The target is an ester cyclase from Streptomyces.

Target sequence: MSKDPKAVVNRLIDDVINAHRPDLAHEVLHPNLQLRRMGMQRSAQYLGSLHDSSRDGLNEQGAPPADPIEGFKAVYALLLSAFPDLRNNVVGPQVVADDLVITHVTFSGTHESEFLGVAPTHRKVEFDEVLYQKVTDGKVSEVWAVGDELGFLQQLGVLANPEN

Starting minibinder: GRRYTLEEILKSEDAEYLLNHALVYAGLDIEDEAVKKKLSSKEVMDKFINIYNEYESLYEKYKKKKRKKQ

Structure prediction before any mutation:
């Protein structure tokens, strides 16, 4: 059960992210979590600037940032504030290879408060992410995530949607 | 969305976001290949990391070009 990588990843999706329960993150995220995110660069910088100055390696007290799980919870709280109905929707079957789970999701949500300097548009957004996640000791320990920030920003009206 | 060529991406004022868009499709292609060819975890991660590093390198070149333009 707890050693099944797919089940662990799905507990993160279902019981933490989609249930809006970041307080449960420690049950599914490894304390040594390593997160690499590509494709959400502007969003990550924005959220980092609102949360603390961790991009410089130091918080406002001049100390290293909080542990990665507390970082996840803080960023998640900001996302949930902007998109109170957010979901990660699994698309198609997940691929399991040893301790690795590959998941294609869409992030969906309705833009209800300021995000990226953009006043609430009240538009529903939906964009693709692909997550490559390793499971260690029954918890997600490494994440490589790629998100379609182009589609996201176009839906928010931050970038034009060219005709082709 | 559609797929973009590297030439289209590198000419764009939005090259950063187009590279990220292209990387999503590359990740989906690797997922599809992993299913079709029953790739091991090592084979999958080697493919993904190689593409990720290639795109990260292109992004850094774009970032330098954009700074000089400013």
């Amino acid at each position: 059960m707890s050693k099944d990588p797919k089940a662990v990843v799905n507990r993160l999706i279902d019981d933490v992210i989609n249930a809006h329960r970041p307080d449960l993150a420690h049950e599914v995220l490894h304390p040594n979590l390593q997160l690499r995110r590509m494709g959400m660069q502007r969003s990550a910088q924005y959220l980092g600037s609102l949360h603390d100055s961790s991009r410089d390696g130091l918080n406002e007290q001049g100390a290293p940032p909080a542990d990665p799980i507390e970082g996840f919870k803080a960023v998640y709280a900001l996302l949930l504030s902007a998109f109170p109905d957010l979901r990660n929707n699994v698309v198609g079957p997940q691929v399991v290879a040893d301790d690795l789970v590959i998941t294609h999701v869409t992030f969906s949500g309705t833009h209800e408060s300021e995000f990226l300097g953009v006043a609430p548009t009240h538009r529903k957004v939906e964009f693709d992410e692909v997550l490559y996640q390793k499971v260690t000791d029954g918890k997600v320990s490494e994440v490589w995530a790629v998100g379609d920030e182009l589609g996201f920003l176009q839906q928010l009206g931050v970038l034009a949607n060219p005709e082709n | 969305g559609r797929r973009y060529t590297l030439e289209e991406i590198l000419k764009s004022e939005d090259a950063e976001y187009l590279l990220n868009h292209a990387l999503v499709y590359a990740g989906l292609d690797i997922e599809d290949e992993a299913v079709k060819k029953k790739l091991s975890s090592k084979e999958v991660m080697d493919k993904f990391i190689n593409i990720y590093n290639e795109y990260e390198s292109l992004y850094e070149k774009y970032k330098k070009k954009k700074r000089k333009k400013q």

All structures here are model-generated, and all binding effects are predicted from them rather than measured.

Are the binder edits Glu16 to Asn, Leu18 to Trp and Met45 to Gln predicted to strengthen binding?

Result: No, the variant is predicted to be far weaker than the template, the best design so far. It has no reliable placement on the target. Glu16 and Leu18 contributed little, but Met45, in helix 3, rested against target Leu100, Tyr132 and Trp144. Polar glutamine may suit that hydrophobic patch poorly.

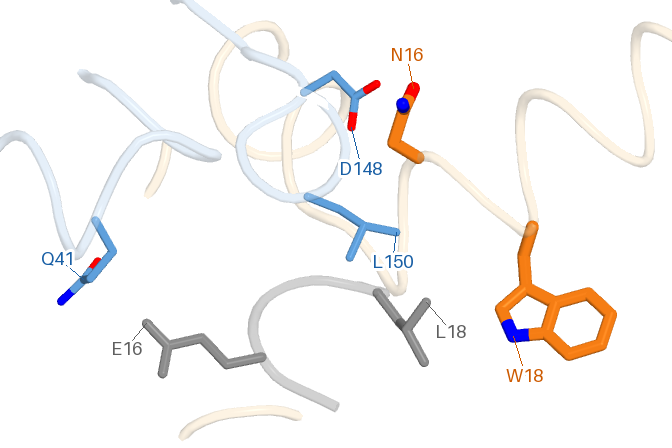
Leu18 to Trp and Glu16 to Asn, overlaid on the template pose near target Gln41, Asp148 and Leu150, with old side chains gray, new ones orange and target residues blue. Here and below, any dashes link polar atoms that lie close in one sampled model; only those that persist from model to model count as bonds in the text.

Do Asn20 to Tyr and Tyr52 to Met improve the computed affinity?

Result: No, it drops sharply, and the pose becomes uncertain. Asn20, in helix 2, hydrogen-bonded to the backbone of target Gly39, while Tyr52, in helix 3, touched target Met38 and Trp144. Tyrosine may be too large to replace asparagine against that loop.

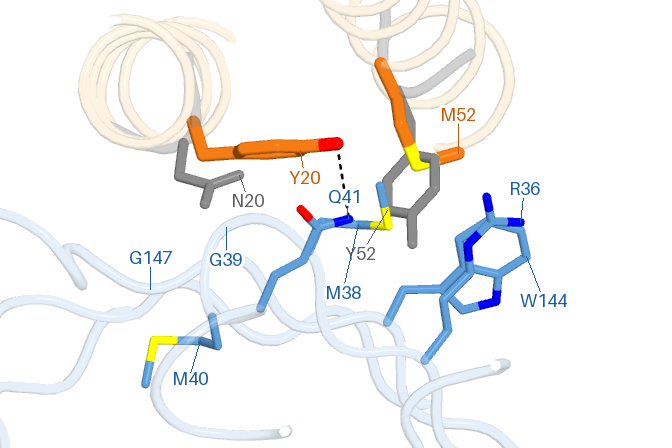
Asn20 to Tyr and Tyr52 to Met near target Met38, Gly39 and Trp144.

Are Tyr17 to Arg and Leu28 to Ile harmful or helpful to the modelled complex?

Result: Very harmful, leaving no dependable pose. In helix 2, Tyr17 lay against target Arg42, Glu149, Leu150, Leu153 and Leu159, and Leu28 against target His104 and Val130. Charged arginine is probably a poor substitute for a ring among leucines.

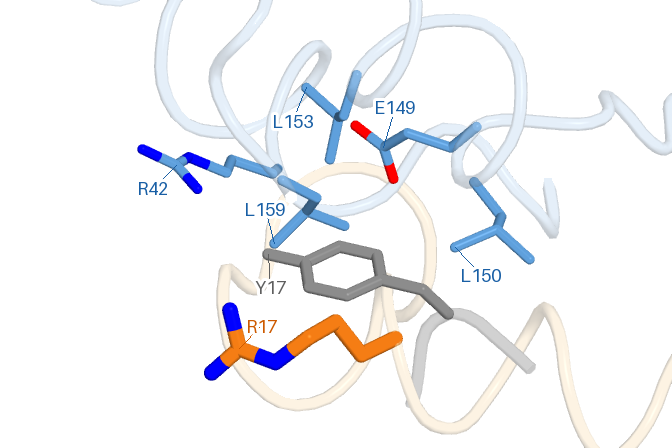
Tyr17 to Arg, overlaid on the template pose near target Arg42, Leu150 and Leu153.

Is the variant with Tyr17 to Phe, His21 to Phe and Leu23 to Tyr a stronger predicted binder?

Result: No, far weaker, with an unresolved binding position. Phenylalanine lacks Tyr17's hydroxyl and cannot reproduce His21's hydrogen bond to target Asp148. Tyrosine may also crowd the spot where Leu23 met target Met38 and Val146.

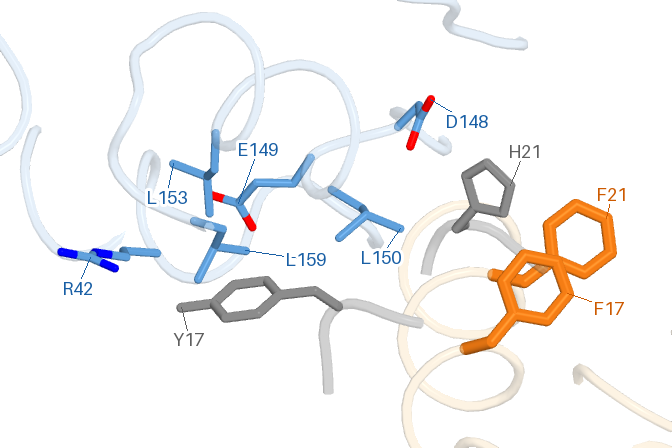
Tyr17 to Phe and His21 to Phe, overlaid on the template pose near target Asp148, Leu150 and Leu153.

Does predicted affinity improve with Tyr17 to Val and Ala34 to Trp?

Result: No, it falls steeply, and no convincing pose emerges. Valine is probably too short to span Tyr17's patch, while tryptophan adds considerable bulk where Ala34 only grazed target Val95.

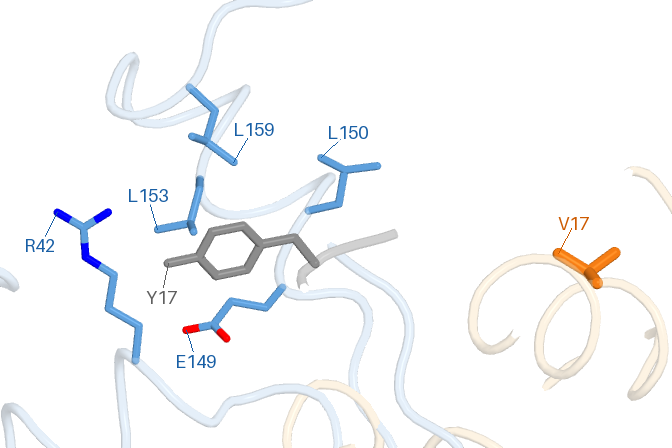
Tyr17 to Val, overlaid on the template pose near target Arg42, Leu150 and Leu153.

Do Glu16 to Ser, Leu28 to Phe and Leu39 to Phe harm or help the computed complex?

Result: They harm it greatly, and its geometry is uncertain. Only Leu28 had substantial contacts, with target His104 and Val130; Leu39, in a loop, just brushed target Ala97. The added rings may fit badly, but neither can be singled out.

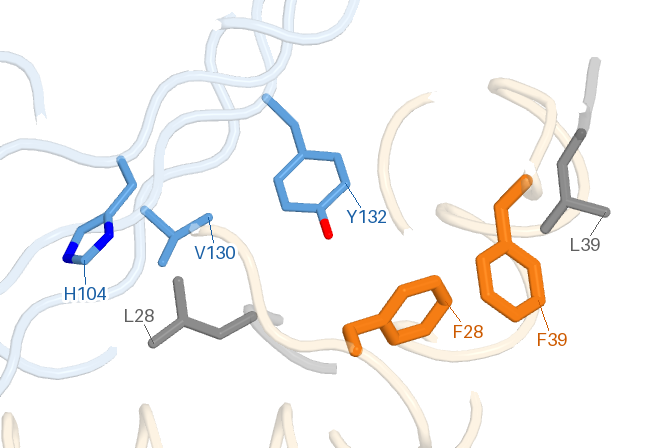
Leu28 to Phe and Leu39 to Phe, overlaid on the template pose near target His104, Val130 and Tyr132.

Do Gly27 to Ala, Ile49 to Tyr and Tyr52 to Val make a stronger predicted binder?

Result: Yes, far stronger, and this becomes the template. Ala27 keeps glycine's backbone hydrogen bond to target Tyr132 and adds packing against that residue and Val130; alanine also favors helices. Tyr49 packs against and hydrogen-bonds to target Trp144, which Ile49 scarcely reached. Val52 leaves that tryptophan but retains target Met38. Binder Ser41 also gains a hydrogen bond to target Asp98. Better-filled space plausibly explains the gain, which belongs to the edits together.

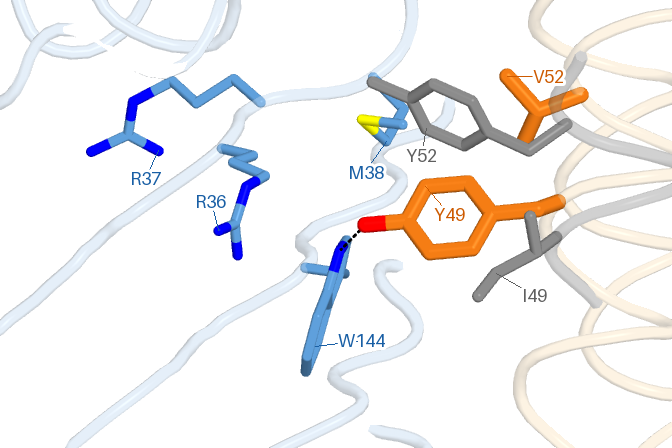
Tyr52 to Val and Ile49 to Tyr near target Met38 and Trp144.

Is modelled affinity improved by Glu16 to Tyr, Ala27 to Ile and Glu31 to Asp?

Result: No, it drops sharply, with no trustworthy pose. Branched isoleucine may overfill Ala27's space, and shorter aspartate may fall short of target Val95 and Ile102, which Glu31 touched from helix 2.

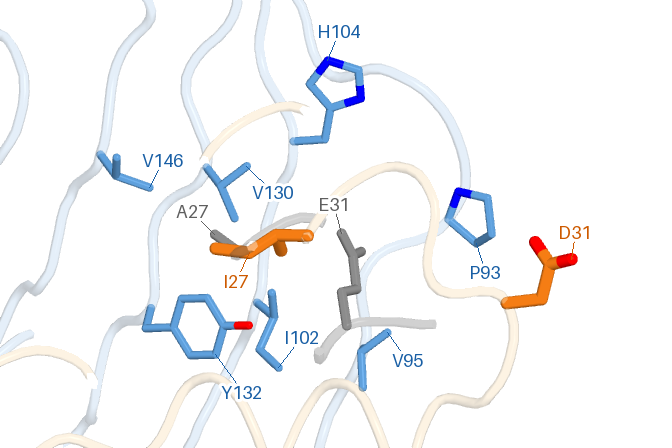
Ala27 to Ile and Glu31 to Asp near target Val95, Ile102, Val130 and Tyr132.

Are His21 to Arg and Lys69 to Arg predicted to be harmful or helpful?

Result: Neither; roughly neutral, so the template stays. Arg21 replaces histidine's hydrogen bond to target Asp148 with a salt bridge and still touches target Leu150, apparently an even trade. Position 69 has no lasting target contact either way.

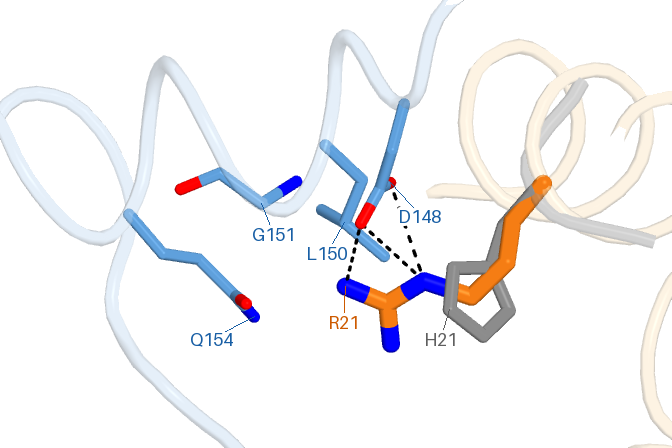
His21 to Arg near target Asp148 and Leu150.

Is the variant with His21 to Arg and Val35 to Lys expected to bind more strongly?

Result: No, it is predicted to bind about as well and is not kept. The salt bridge to target Asp148 returns, and Lys35, in helix 2, touches target Val95 as valine did. A new hydrogen bond from binder Asn53 to target Arg55 brings no evident net gain.

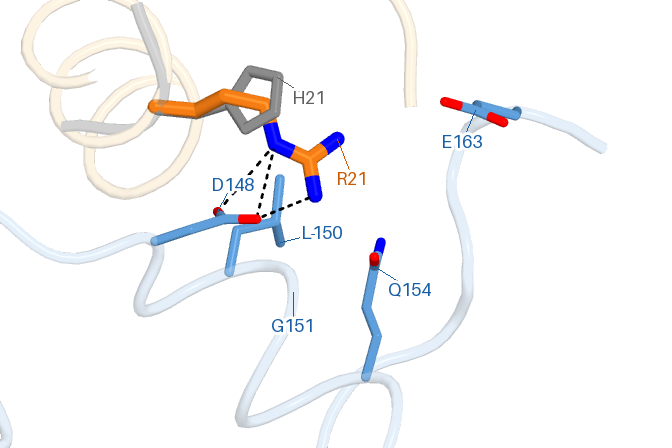
His21 to Arg near target Asp148, Leu150 and Gln154.

Do Arg2 to Val, Asp14 to Ile and Leu39 to Ala, all in loops, improve predicted affinity?

Result: No, it drops. Val2 loses arginine's salt bridge to target Glu163, a plausible cause, while Ile14 and Ala39 only skim the target. New hydrogen bonds from binder Asn20 to the backbones of target Gly39 and Glu149 do not compensate.

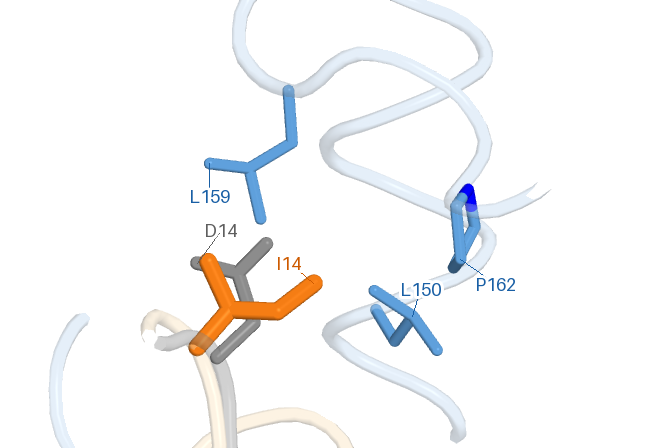
Asp14 to Ile near target Leu150, Leu159 and Pro162.

Are Glu16 to Leu and Glu31 to Lys harmful or helpful in the model?

Result: Neither, and the template stands. Position 16 remains off the interface. Lys31 preserves packing against target Val95 and Ile102 and adds a hydrogen bond to the backbone of target Pro93, while binder His21 loses packing against target Asp148. Length may matter more than charge at position 31.

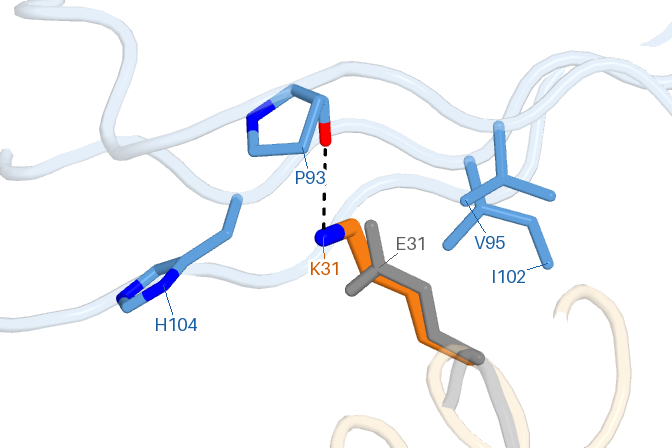
Glu31 to Lys near target Pro93, Val95 and Ile102.

Do Asp14 to Asn, Leu28 to Phe and Ala34 to Gln give a stronger computed binder?

Result: No, a weaker one. Asn14 stays marginal, Phe28 retains leucine's partners, and Gln34 gains packing against target Val95 and Ala97. These contacts do not explain the loss.

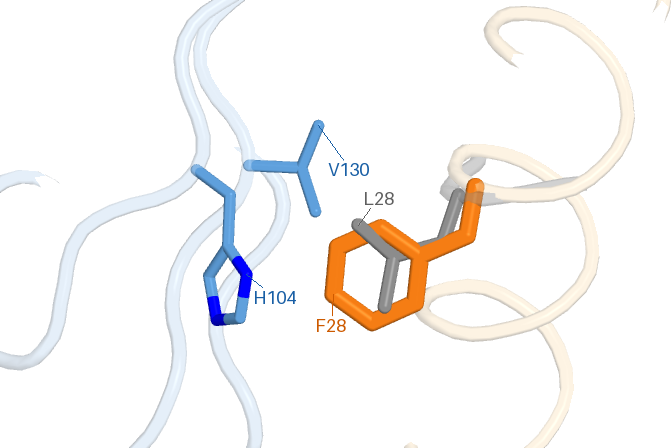
Leu28 to Phe near target His104 and Val130.

Does expected affinity rise with Asn20 to Lys, Glu31 to Phe and Ser41 to Trp?

Result: No, it falls steeply, and the placement is unreliable. In the template, Asn20 hydrogen-bonds to the backbone of target Gly147, and Ser41, in helix 3, to target Asp98. Larger residues may disrupt these close polar fits, and Phe31 adds further bulk.

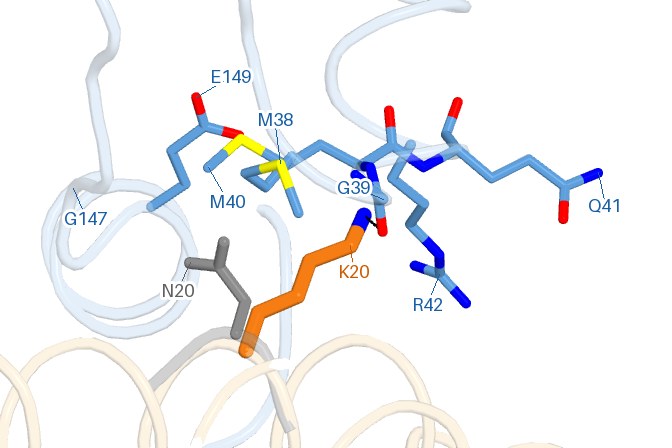
Asn20 to Lys near target Gly39, Gly147 and Glu149.

Are Leu23 to Ala and Val24 to Ser harmful or helpful to predicted binding?

Result: Very harmful, with no settled pose. Both template residues lie against target Val146, and Val24 also meets target Gly147 and Asp148. Shrinking both probably strips hydrophobic packing from the middle of helix 2.

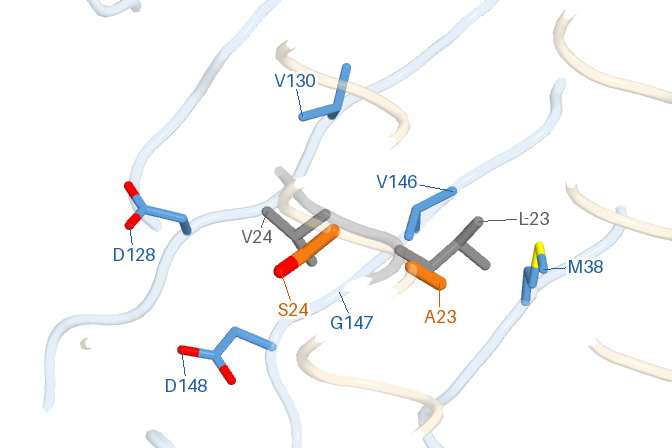
Val24 to Ser and Leu23 to Ala near target Val146, Gly147 and Asp148.

Is the variant with Glu16 to Pro and Val35 to Lys a stronger modelled binder?

Result: Yes, stronger, and it becomes the template. Pro16 makes no lasting contact, and Lys35 keeps valine's contact with target Val95. Binder Asn20 gains hydrogen bonds to the backbones of target Gly39 and Glu149, and binder Asn53 to target Arg55. Lys35 brought no gain alongside Arg21, so proline may help by stiffening the beginning of helix 2, though it is not tested alone.

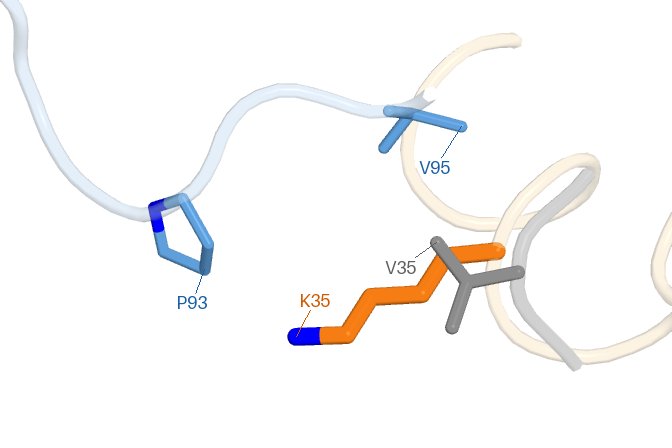
Val35 to Lys near target Pro93 and Val95.

Do Leu18 to Ile, Asn20 to Glu and Leu28 to Phe improve computed affinity?

Result: No, it drops. Glu20 trades asparagine's hydrogen bonds for bonding to the backbone of target Met40 and sits near target Glu149, where repulsion is likely. Ile18 loosens contact with target Leu150, and binder Glu56 loses its salt bridge to target Arg55. Phe28 additionally reaches target Asp128, without rescuing the variant.

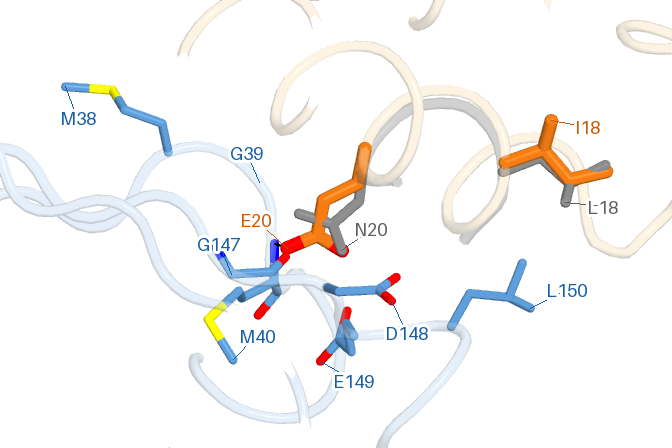
Asn20 to Glu and Leu18 to Ile near target Met40, Glu149 and Leu150.

Are Tyr17 to Arg and Glu56 to Lys harmful or helpful to the predicted complex?

Result: Very harmful. Arg17 abandons tyrosine's broad patch and merely grazes target Leu150. Lys56, in helix 3, loses the salt bridge to target Arg55, whose charge it now shares. Binder Arg2, Leu18 and Asn53 also lose contacts, suggesting wider loosening.

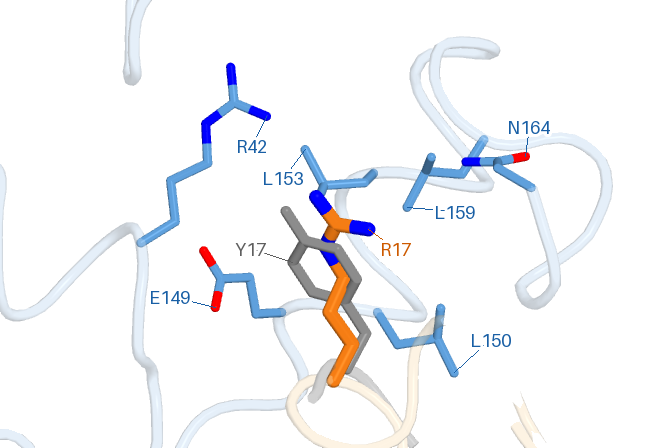
Tyr17 to Arg near target Arg42, Leu150, Leu153 and Leu159.

The best design carries Glu16 to Pro, Gly27 to Ala, Val35 to Lys, Ile49 to Tyr and Tyr52 to Val. It has a confidently modelled interface and is predicted to bind far better than the start.

Final sequence: GRRYTLEEILKSEDAPYLLNHALVYAALDIEDEAKKKKLSSKEVMDKFYNIVNEYESLYEKYKKKKRKKQ

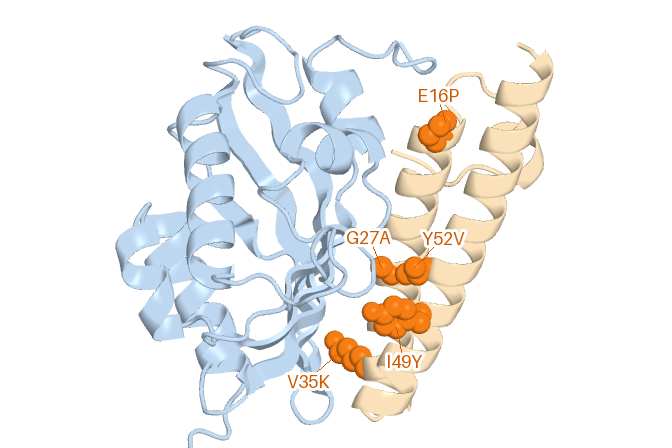
The final complex, with the target pale blue, the binder pale orange and side chains that differ from the start as orange spheres.

The predictions favor close hydrophobic packing edged by polar contacts, although grouped edits leave individual preferences tentative. On binder helix 2, they favor Tyr17 against the target's leucine patch, Leu23 and Val24 over target Val146, small Ala27 beside target Tyr132, and Leu28 against target Val130. On helix 3, Met45, Phe48 and Tyr49 cover target Trp144, with Val52 on target Met38.

Among polar positions, they favor compact, neutral Asn20 for the target backbone, histidine or arginine at 21 for target Asp148, and Ser41 for target Asp98. Binder Arg2 and Glu56 complement target Glu163 and Arg55. Position 31 accepts long glutamate or lysine, and proline suits position 16. The predictions discourage replacing Tyr17, Asn20 or Leu28, shrinking positions 23 and 24 together, going bulkier than alanine at 27, and placing like charges near target Glu149 or Arg55.